Biochemist: A tyrosine on one of the target's strands meets several side chains from the first helix of our 69-residue minibinder. The target is an IrrE N-terminal-like domain-containing protein from Oceanobacillus.

Target sequence: MYYSDVEKFVEVLYKQLNIQTPAELSISAIAQALNIEIIYAASVSMRIDNYIVLPNTSQQNIWQCFGHELCHYFFHEGDQRFMHSLFVDLQENQANHFAYHFCIPTFMLDQLHIENVYDILQHFPVEFSFALHRLEMYHNNHFSLYEKTASYLTG

Starting binder: PSPERRSEIYRQLILVLIAAAGGDPDDPELRRILNRPTITRDDVRRVLQILSRATGLEFVFDRDPPPVQ

The two are predicted to dock like this:
Amino acid sequence: MYYSDVEKFVEVLYKQLNIQTPAELSISAIAQALNIEIIYAASVSMRIDNYIVLPNTSQQNIWQCFGHELCHYFFHEGDQRFMHSLFVDLQENQANHFAYHFCIPTFMLDQLHIENVYDILQHFPVEFSFALHRLEMYHNNHFSLYEKTASYLTG
Amino acid sequence: PSPERRSEIYRQLILVLIAAAGGDPDDPELRRILNRPTITRDDVRRVLQILSRATGLEFVFDRDPPPVQ
Repeated sequence: MYYSDVEKFVEVLYKQLNIQTPAELSISAIAQALNIEIIYAASVSMRIDNYIVLPNTSQQNIWQCFGHELCHYFFHEGDQRFMHSLFVDLQENQANHFAYHFCIPTFMLDQLHIENVYDILQHFPVEFSFALHRLEMYHNNHFSLYEKTASYLTG
Repeated sequence: PSPERRSEIYRQLILVLIAAAGGDPDDPELRRILNRPTITRDDVRRVLQILSRATGLEFVFDRDPPPVQ
């Protein structure tokens, strides 16, 4: 199966962490393996160097925020407080995109019989709207592959 | 990182946490910690305790004593 760059990165990361199933997803375990320190703080989500601050809210929101901040840990150097607002917006958009794939990995979806959003909610600790958007992304990737194959056959 | 670099990261972390919690950066306890020549992980924990008390919300390190299962 063809994976995007983010999907490949996430698959490789989870293989290195020896995480194969949704039941193994754990902020504490992942953070420890990556030498990341987690601080739970009220309604704050941010990353400074190897420290990730997460809100003390629902399990679903915490997991989604962790994926968002982890993107900053991997890919975003510098202090956003001193950056141009358009560049900050681009980094935040990238972190949101990363969070969908990190929190609900494609290779785990491939192993499950996912038919609808409720199948995602059964296996992954995420909010409904987050799961729905991820399902749309997942289906679009499969639909795009079908279109490429059909185009080749007709073209 | 060096001990000096780690201390600077802790100082930055404390300042951000105070701001995010709506805390008073001029609070004497917070100022005493921020004025130390070397900021330690225990100093960050003390700030978390101060902010927890001030806001009524929980501020903790994930890897301080594990929560009771």

Structural biologist: That is the target's Y51. The binder also lays a short strand along the target's I38 to A42. Every structure and outcome here is a computed view of the interface, and none is a laboratory measurement. Each design is built on the incumbent, the best so far, and compared with it.

Biochemist: True or false: I9E strengthens binding to the target.

Structural biologist: False; predicted binding gets weaker. I9, in the binder's first helix, rests against the target's D49 and Y51. With glutamate there, the binder has no reliable placement. Plausibly it loses nonpolar contact with the ring and puts a negative charge beside the aspartate.

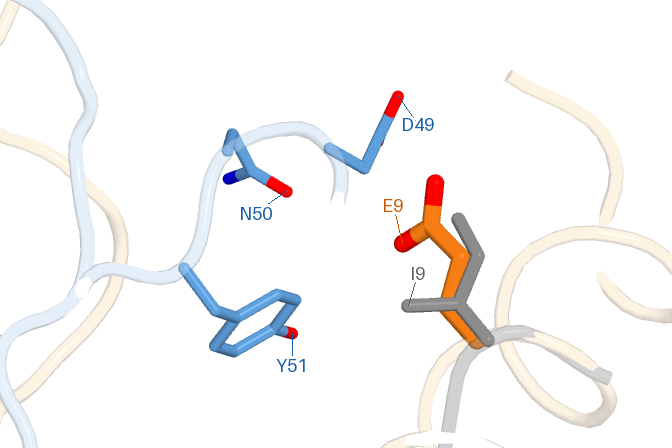
I9E laid onto the earlier pose near target D49, N50 and Y51, with the old side chain gray, the new one orange and target residues blue. Here and below, any dashes link polar atoms that lie close in one sampled model; some don't hold up in repeat predictions, and the text doesn't count them.

Biochemist: What is the expected binding outcome of R63W?

Structural biologist: Probably diminished binding. R63, in the loop after the binder's strand, forms a salt bridge with target E37 and a hydrogen bond to the backbone of target I36. Tryptophan leaves the pose uncertain. It cannot pair charges, and its bulky ring may be hard to accommodate.

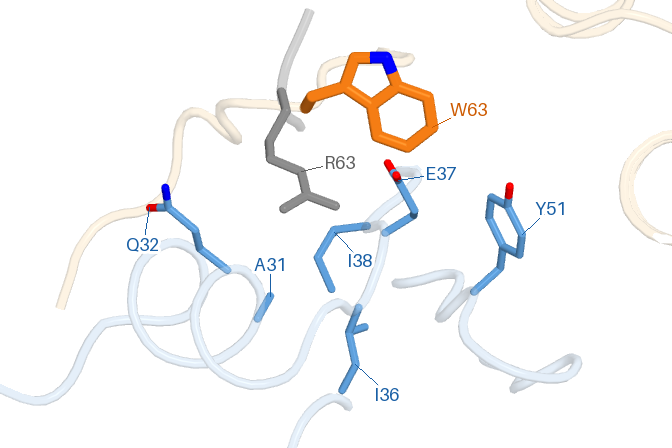
R63W with target Q32, I36 and E37.

Biochemist: What's E58K likely to do to binding?

Structural biologist: Likely diminish it. E58, just before the binder's strand, only grazes the target's Y40, A41, A42 and N56, and the lysine design has no settled pose. None of those neighbors is charged, so reversing the charge offers no obvious partner.

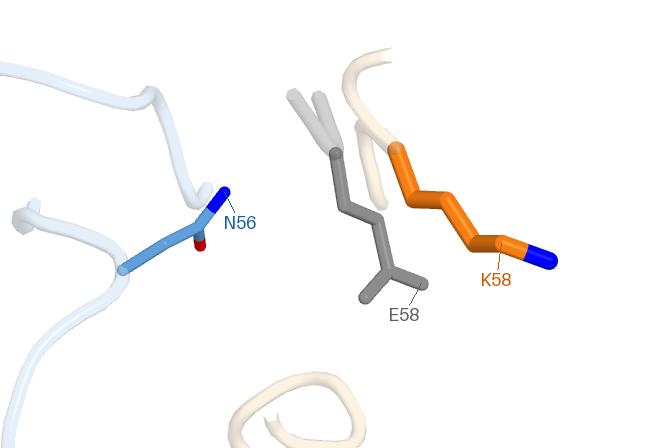
E58K beside target N56.

Biochemist: True or false: L13G+L48R strengthens binding.

Structural biologist: False; modelled binding weakens. The binder's L13, in the first helix, touches target I39 and Y51, while its L48 reaches I39 from the third helix. No dependable complex emerges. Glycine removes a side chain and arginine brings charge to a nonpolar patch, so either could be responsible.

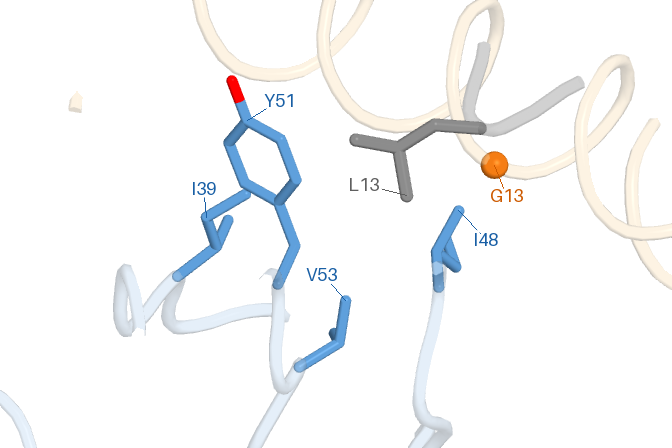
L13G among target I39, I48, Y51 and V53.

Biochemist: What is the expected outcome of R41L?

Structural biologist: Probably weaker binding. R41, in the binder's third helix, forms a salt bridge with target E37. Leucine cannot complement that acid, which may be why this design is not placed with any certainty.

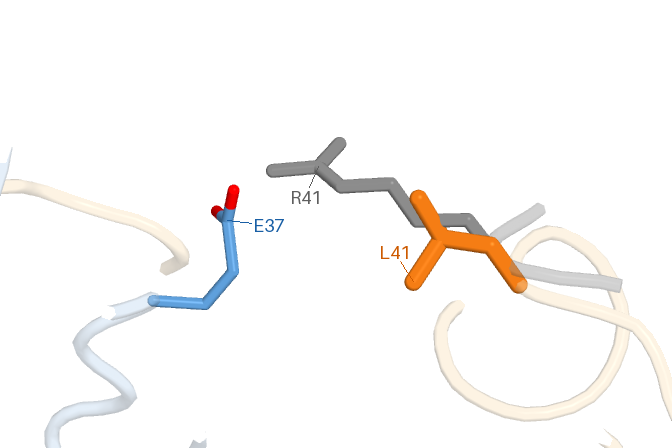
R41L beside target E37.

Biochemist: What's A20F likely to do?

Structural biologist: Likely reduce binding, by the prediction. A20, in the binder's first helix, sits against target V44. A phenyl ring may be too large where a methyl fits, although there is no trustworthy pose to confirm crowding. The starting design remains the incumbent.

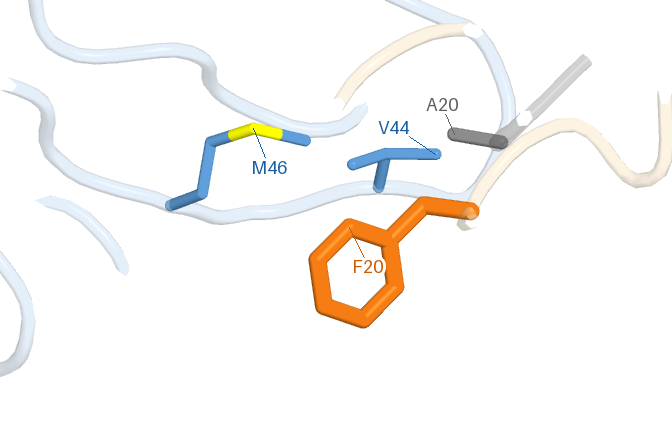
A20F near target V44 and M46.

Biochemist: True or false: E58L strengthens binding.

Structural biologist: True, predicted binding improves. Where glutamate only skims the surface, leucine settles against target N56, and the binder's L13 gains contact with target I48. An uncharged side chain is probably easier to shield from water here. This design becomes the incumbent.

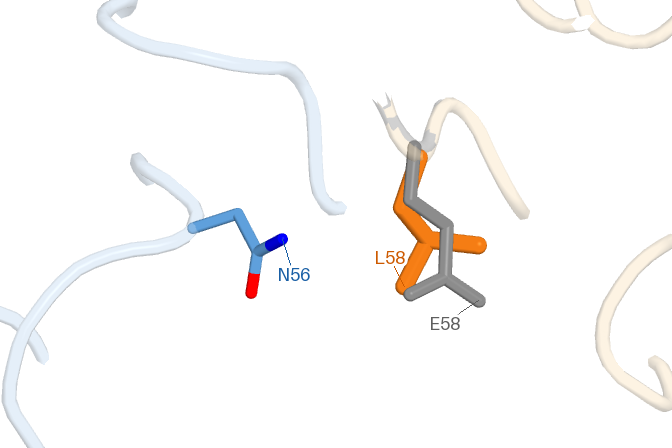
E58L beside target N56.

Biochemist: What is the expected binding outcome of I9N+L13M?

Structural biologist: Probably greatly diminished binding. Between them, the binder's I9 and L13 cover target I39, I48, D49 and Y51, and replacing both leaves no credible pose. Polar asparagine and flexible methionine may loosen that cluster, but their effects cannot be separated here.

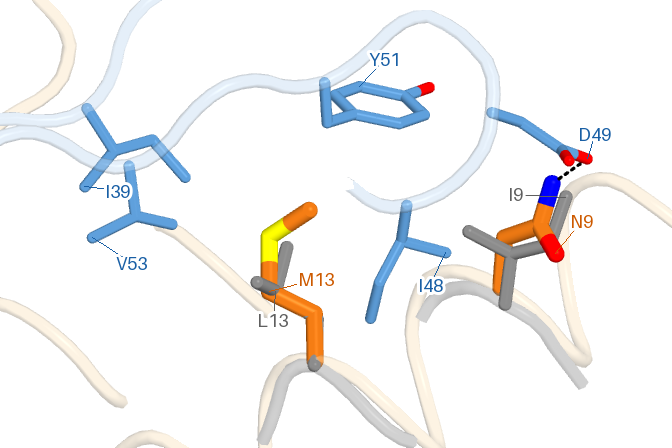
I9N+L13M among target I39, I48, D49 and Y51.

Biochemist: What's Q12L+L58E likely to do to binding?

Structural biologist: Diminish it sharply, in the prediction. Q12, in the binder's first helix, only brushes target I48, D79 and R81, while L58 leans on target N56. The new arrangement is unresolved. Restoring glutamate undoes a favorable substitution, though Q12L may add to the loss.

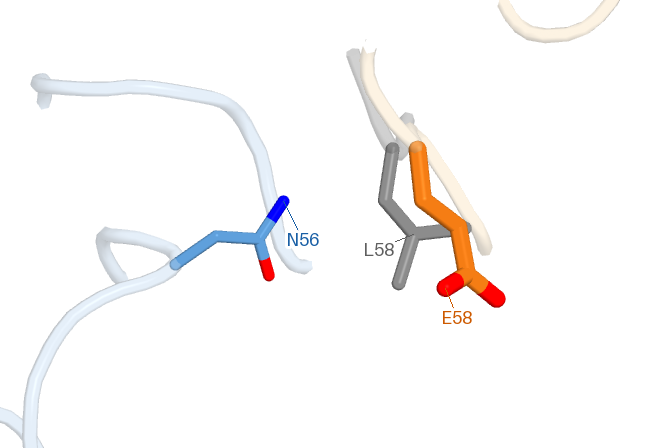
L58E beside target N56.

Biochemist: True or false: L58F strengthens binding.

Structural biologist: False; computed binding gets weaker. Leucine's packing against target N56 gives way to a backbone hydrogen bond with the same residue. Being hydrophobic seems insufficient here, and the flat ring may fit less well than a branched side chain.

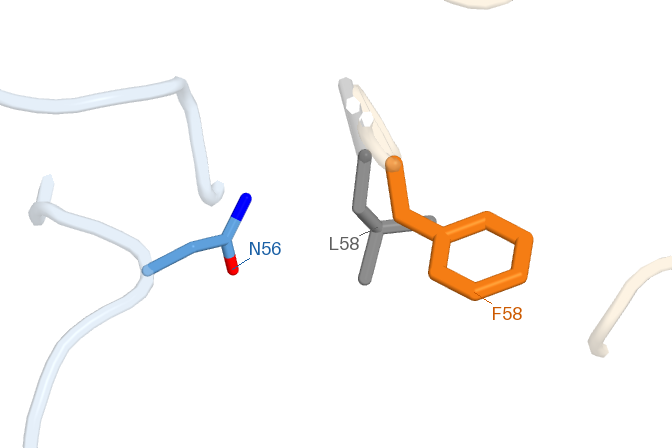
L58F beside target N56.

Biochemist: What is the expected outcome of L13M+R63Q?

Structural biologist: Probably diminished binding. Methionine keeps leucine's contacts with target I39, I48 and Y51. In this incumbent, the binder's R63 only glances off target Q32, I36 and E37, and glutamine makes no lasting contact. Such small differences do not clearly explain the decline.

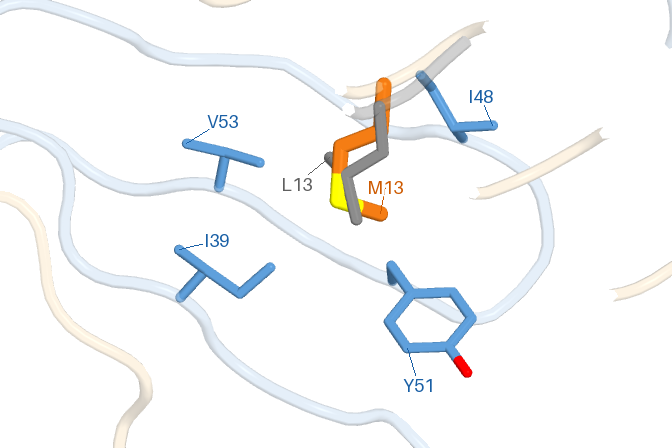
L13M among target I39, I48, Y51 and V53.

Biochemist: What's L58Q likely to do?

Structural biologist: Likely weaken binding, as modelled. Leucine lies against target N56, whereas glutamine leaves the binder's position in doubt. Two amides could hydrogen-bond in principle, but this spot appears to prefer a compact nonpolar group.

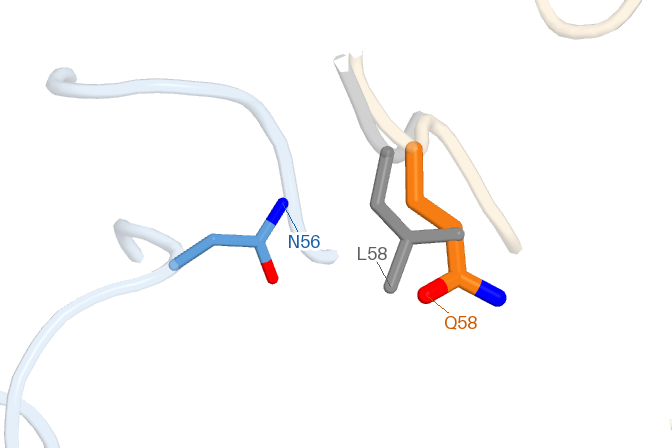
L58Q beside target N56.

Biochemist: True or false: L13A strengthens binding.

Structural biologist: False; predicted binding gets much weaker. The binder's L13 spans target I39, I48 and Y51, and with alanine no convincing complex forms. A methyl group probably leaves this hydrophobic patch unfilled. Since the substitution comes alone, it ties the loss directly to position 13.

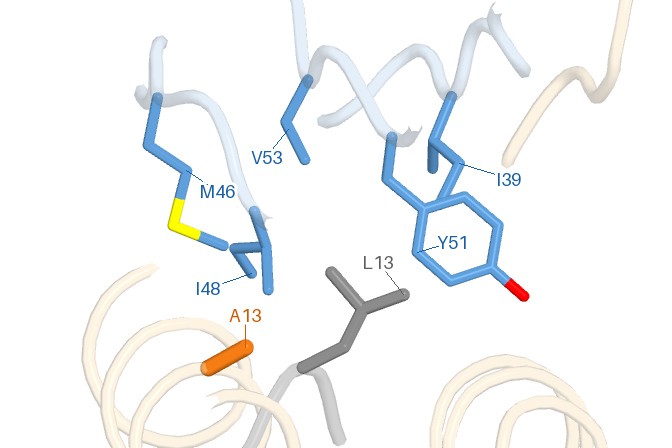
L13A among target I39, M46, I48, Y51 and V53.

Biochemist: What is the expected binding outcome of L13I+F59I?

Structural biologist: Probably diminished binding. The pose shifts, and binder residue 13 trades target I39, I48 and Y51 for V53. F59, on the binder's strand, lies against target A41 and A42, but isoleucine scarcely reaches A42 and N56. The binder's L48 and F61 lose target I39, and its V60 loses a backbone hydrogen bond with target Y40.

New contacts, from binder I9 to target I48 and from binder R41 to the backbone of target I38, apparently do not compensate. Both replacements are hydrophobic, so shape seems to matter at one position or both.

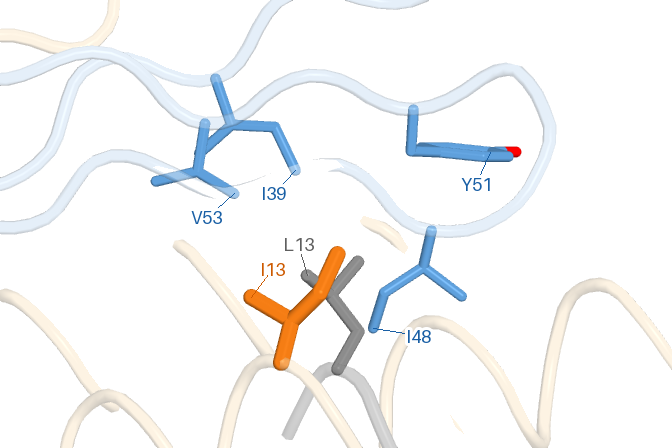
L13I among target I39, I48, Y51 and V53.

Biochemist: What's Y10H likely to do to binding?

Structural biologist: Likely enhance it, and by a large predicted margin. In the binder's first helix, histidine both touches and hydrogen-bonds to target Y51, just as tyrosine does. The gains lie elsewhere: binder R6 adds a salt bridge with target D49 and a hydrogen bond to Y51, and binder F61 now meets Y51 too. The smaller ring may let these neighbors close in. Y10H joins E58L in the incumbent.

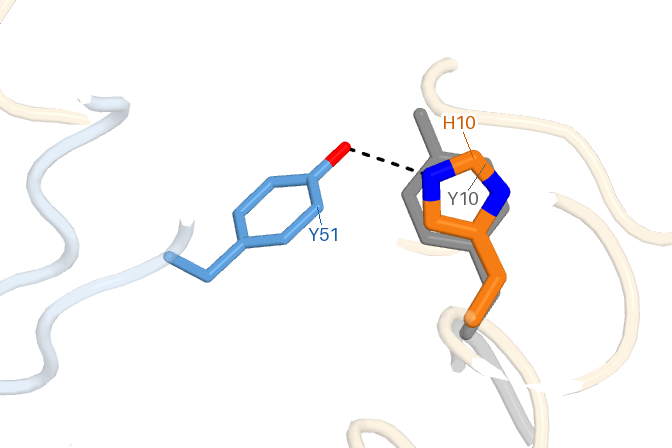
Y10H beside target Y51.

Biochemist: True or false: N35A+R63G strengthens binding.

Structural biologist: True, modelled binding improves. Position 35, in the binder's second helix, has no persistent target contact before or after. Glycine gives up the salt bridge that R63 makes with target E37 in this incumbent, while binder D62 regains a hydrogen bond to target S28 seen in the starting design. A more flexible loop might help D62 settle, and alanine might steady its helix, but neither substitution is tested alone. Both carry forward.

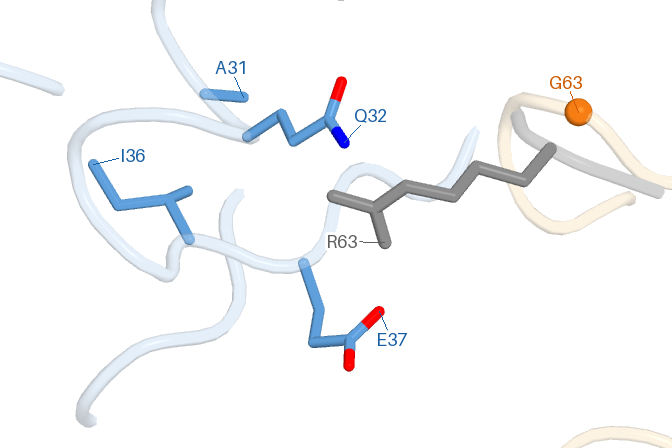
R63G near target A31, Q32, I36 and E37.

Biochemist: What is the expected outcome of L48Y+F59N?

Structural biologist: Probably much weaker binding. The binder's L48 contacts target I39, and its F59 covers target A41 and A42. With both replaced, the binder cannot be reliably positioned. Tyrosine may crowd the first site, asparagine may be too small and polar for the second, or both.

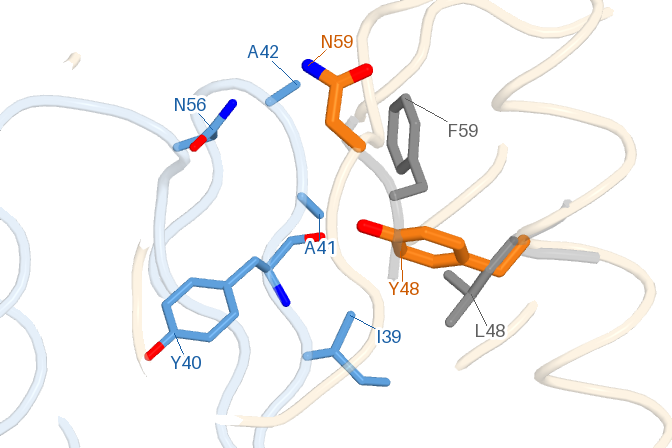
L48Y+F59N laid onto the earlier pose near target I39, Y40, A41, A42 and N56.

Biochemist: Which design ranks best overall?

Structural biologist: The one carrying Y10H+N35A+E58L+R63G. It is predicted to bind far better than the start, and its interface is modelled with confidence.

Final binder: PSPERRSEIHRQLILVLIAAAGGDPDDPELRRILARPTITRDDVRRVLQILSRATGLLFVFDGDPPPVQ

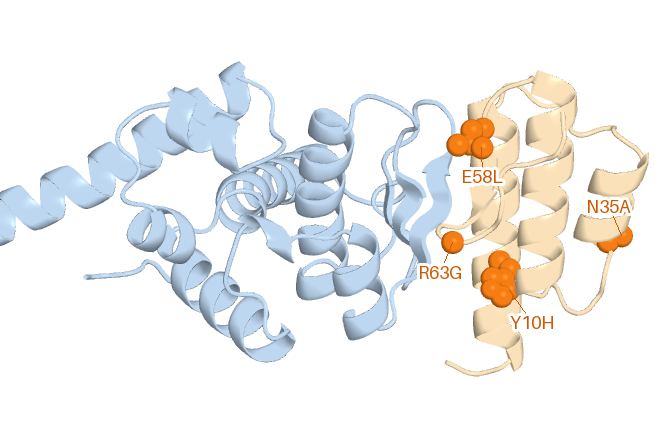
The whole final complex, with the target pale blue, the binder pale orange and side chains that differ from the start as orange spheres.

Biochemist: So what does this target want from a binder?

Structural biologist: The predictions favor nonpolar cover for the target's I39, M46, I48 and Y51, supplied by the binder's I9, L13, V16, L48 and F61, with the most direct evidence for I9 and L13. They strongly prefer histidine to tyrosine at binder position 10, beside target Y51.

Alongside that patch, the binder's L58, V60 and D62 form backbone hydrogen bonds with the target's A42, Y40 and I38, respectively. Leucine is the best side chain tried at 58, ahead of charged, amide and aromatic alternatives. Binder F59 covers the target's two alanines, though it is only ever changed together with another residue. Arginine is favored at binder position 41, opposite target E37, whereas the one at 63 can give way to glycine, at least together with N35A.

On the binder, the predictions argue against an acid at 9, a very small side chain at 13, leucine in place of the charge at 41, and bulky rings at 20 or 63.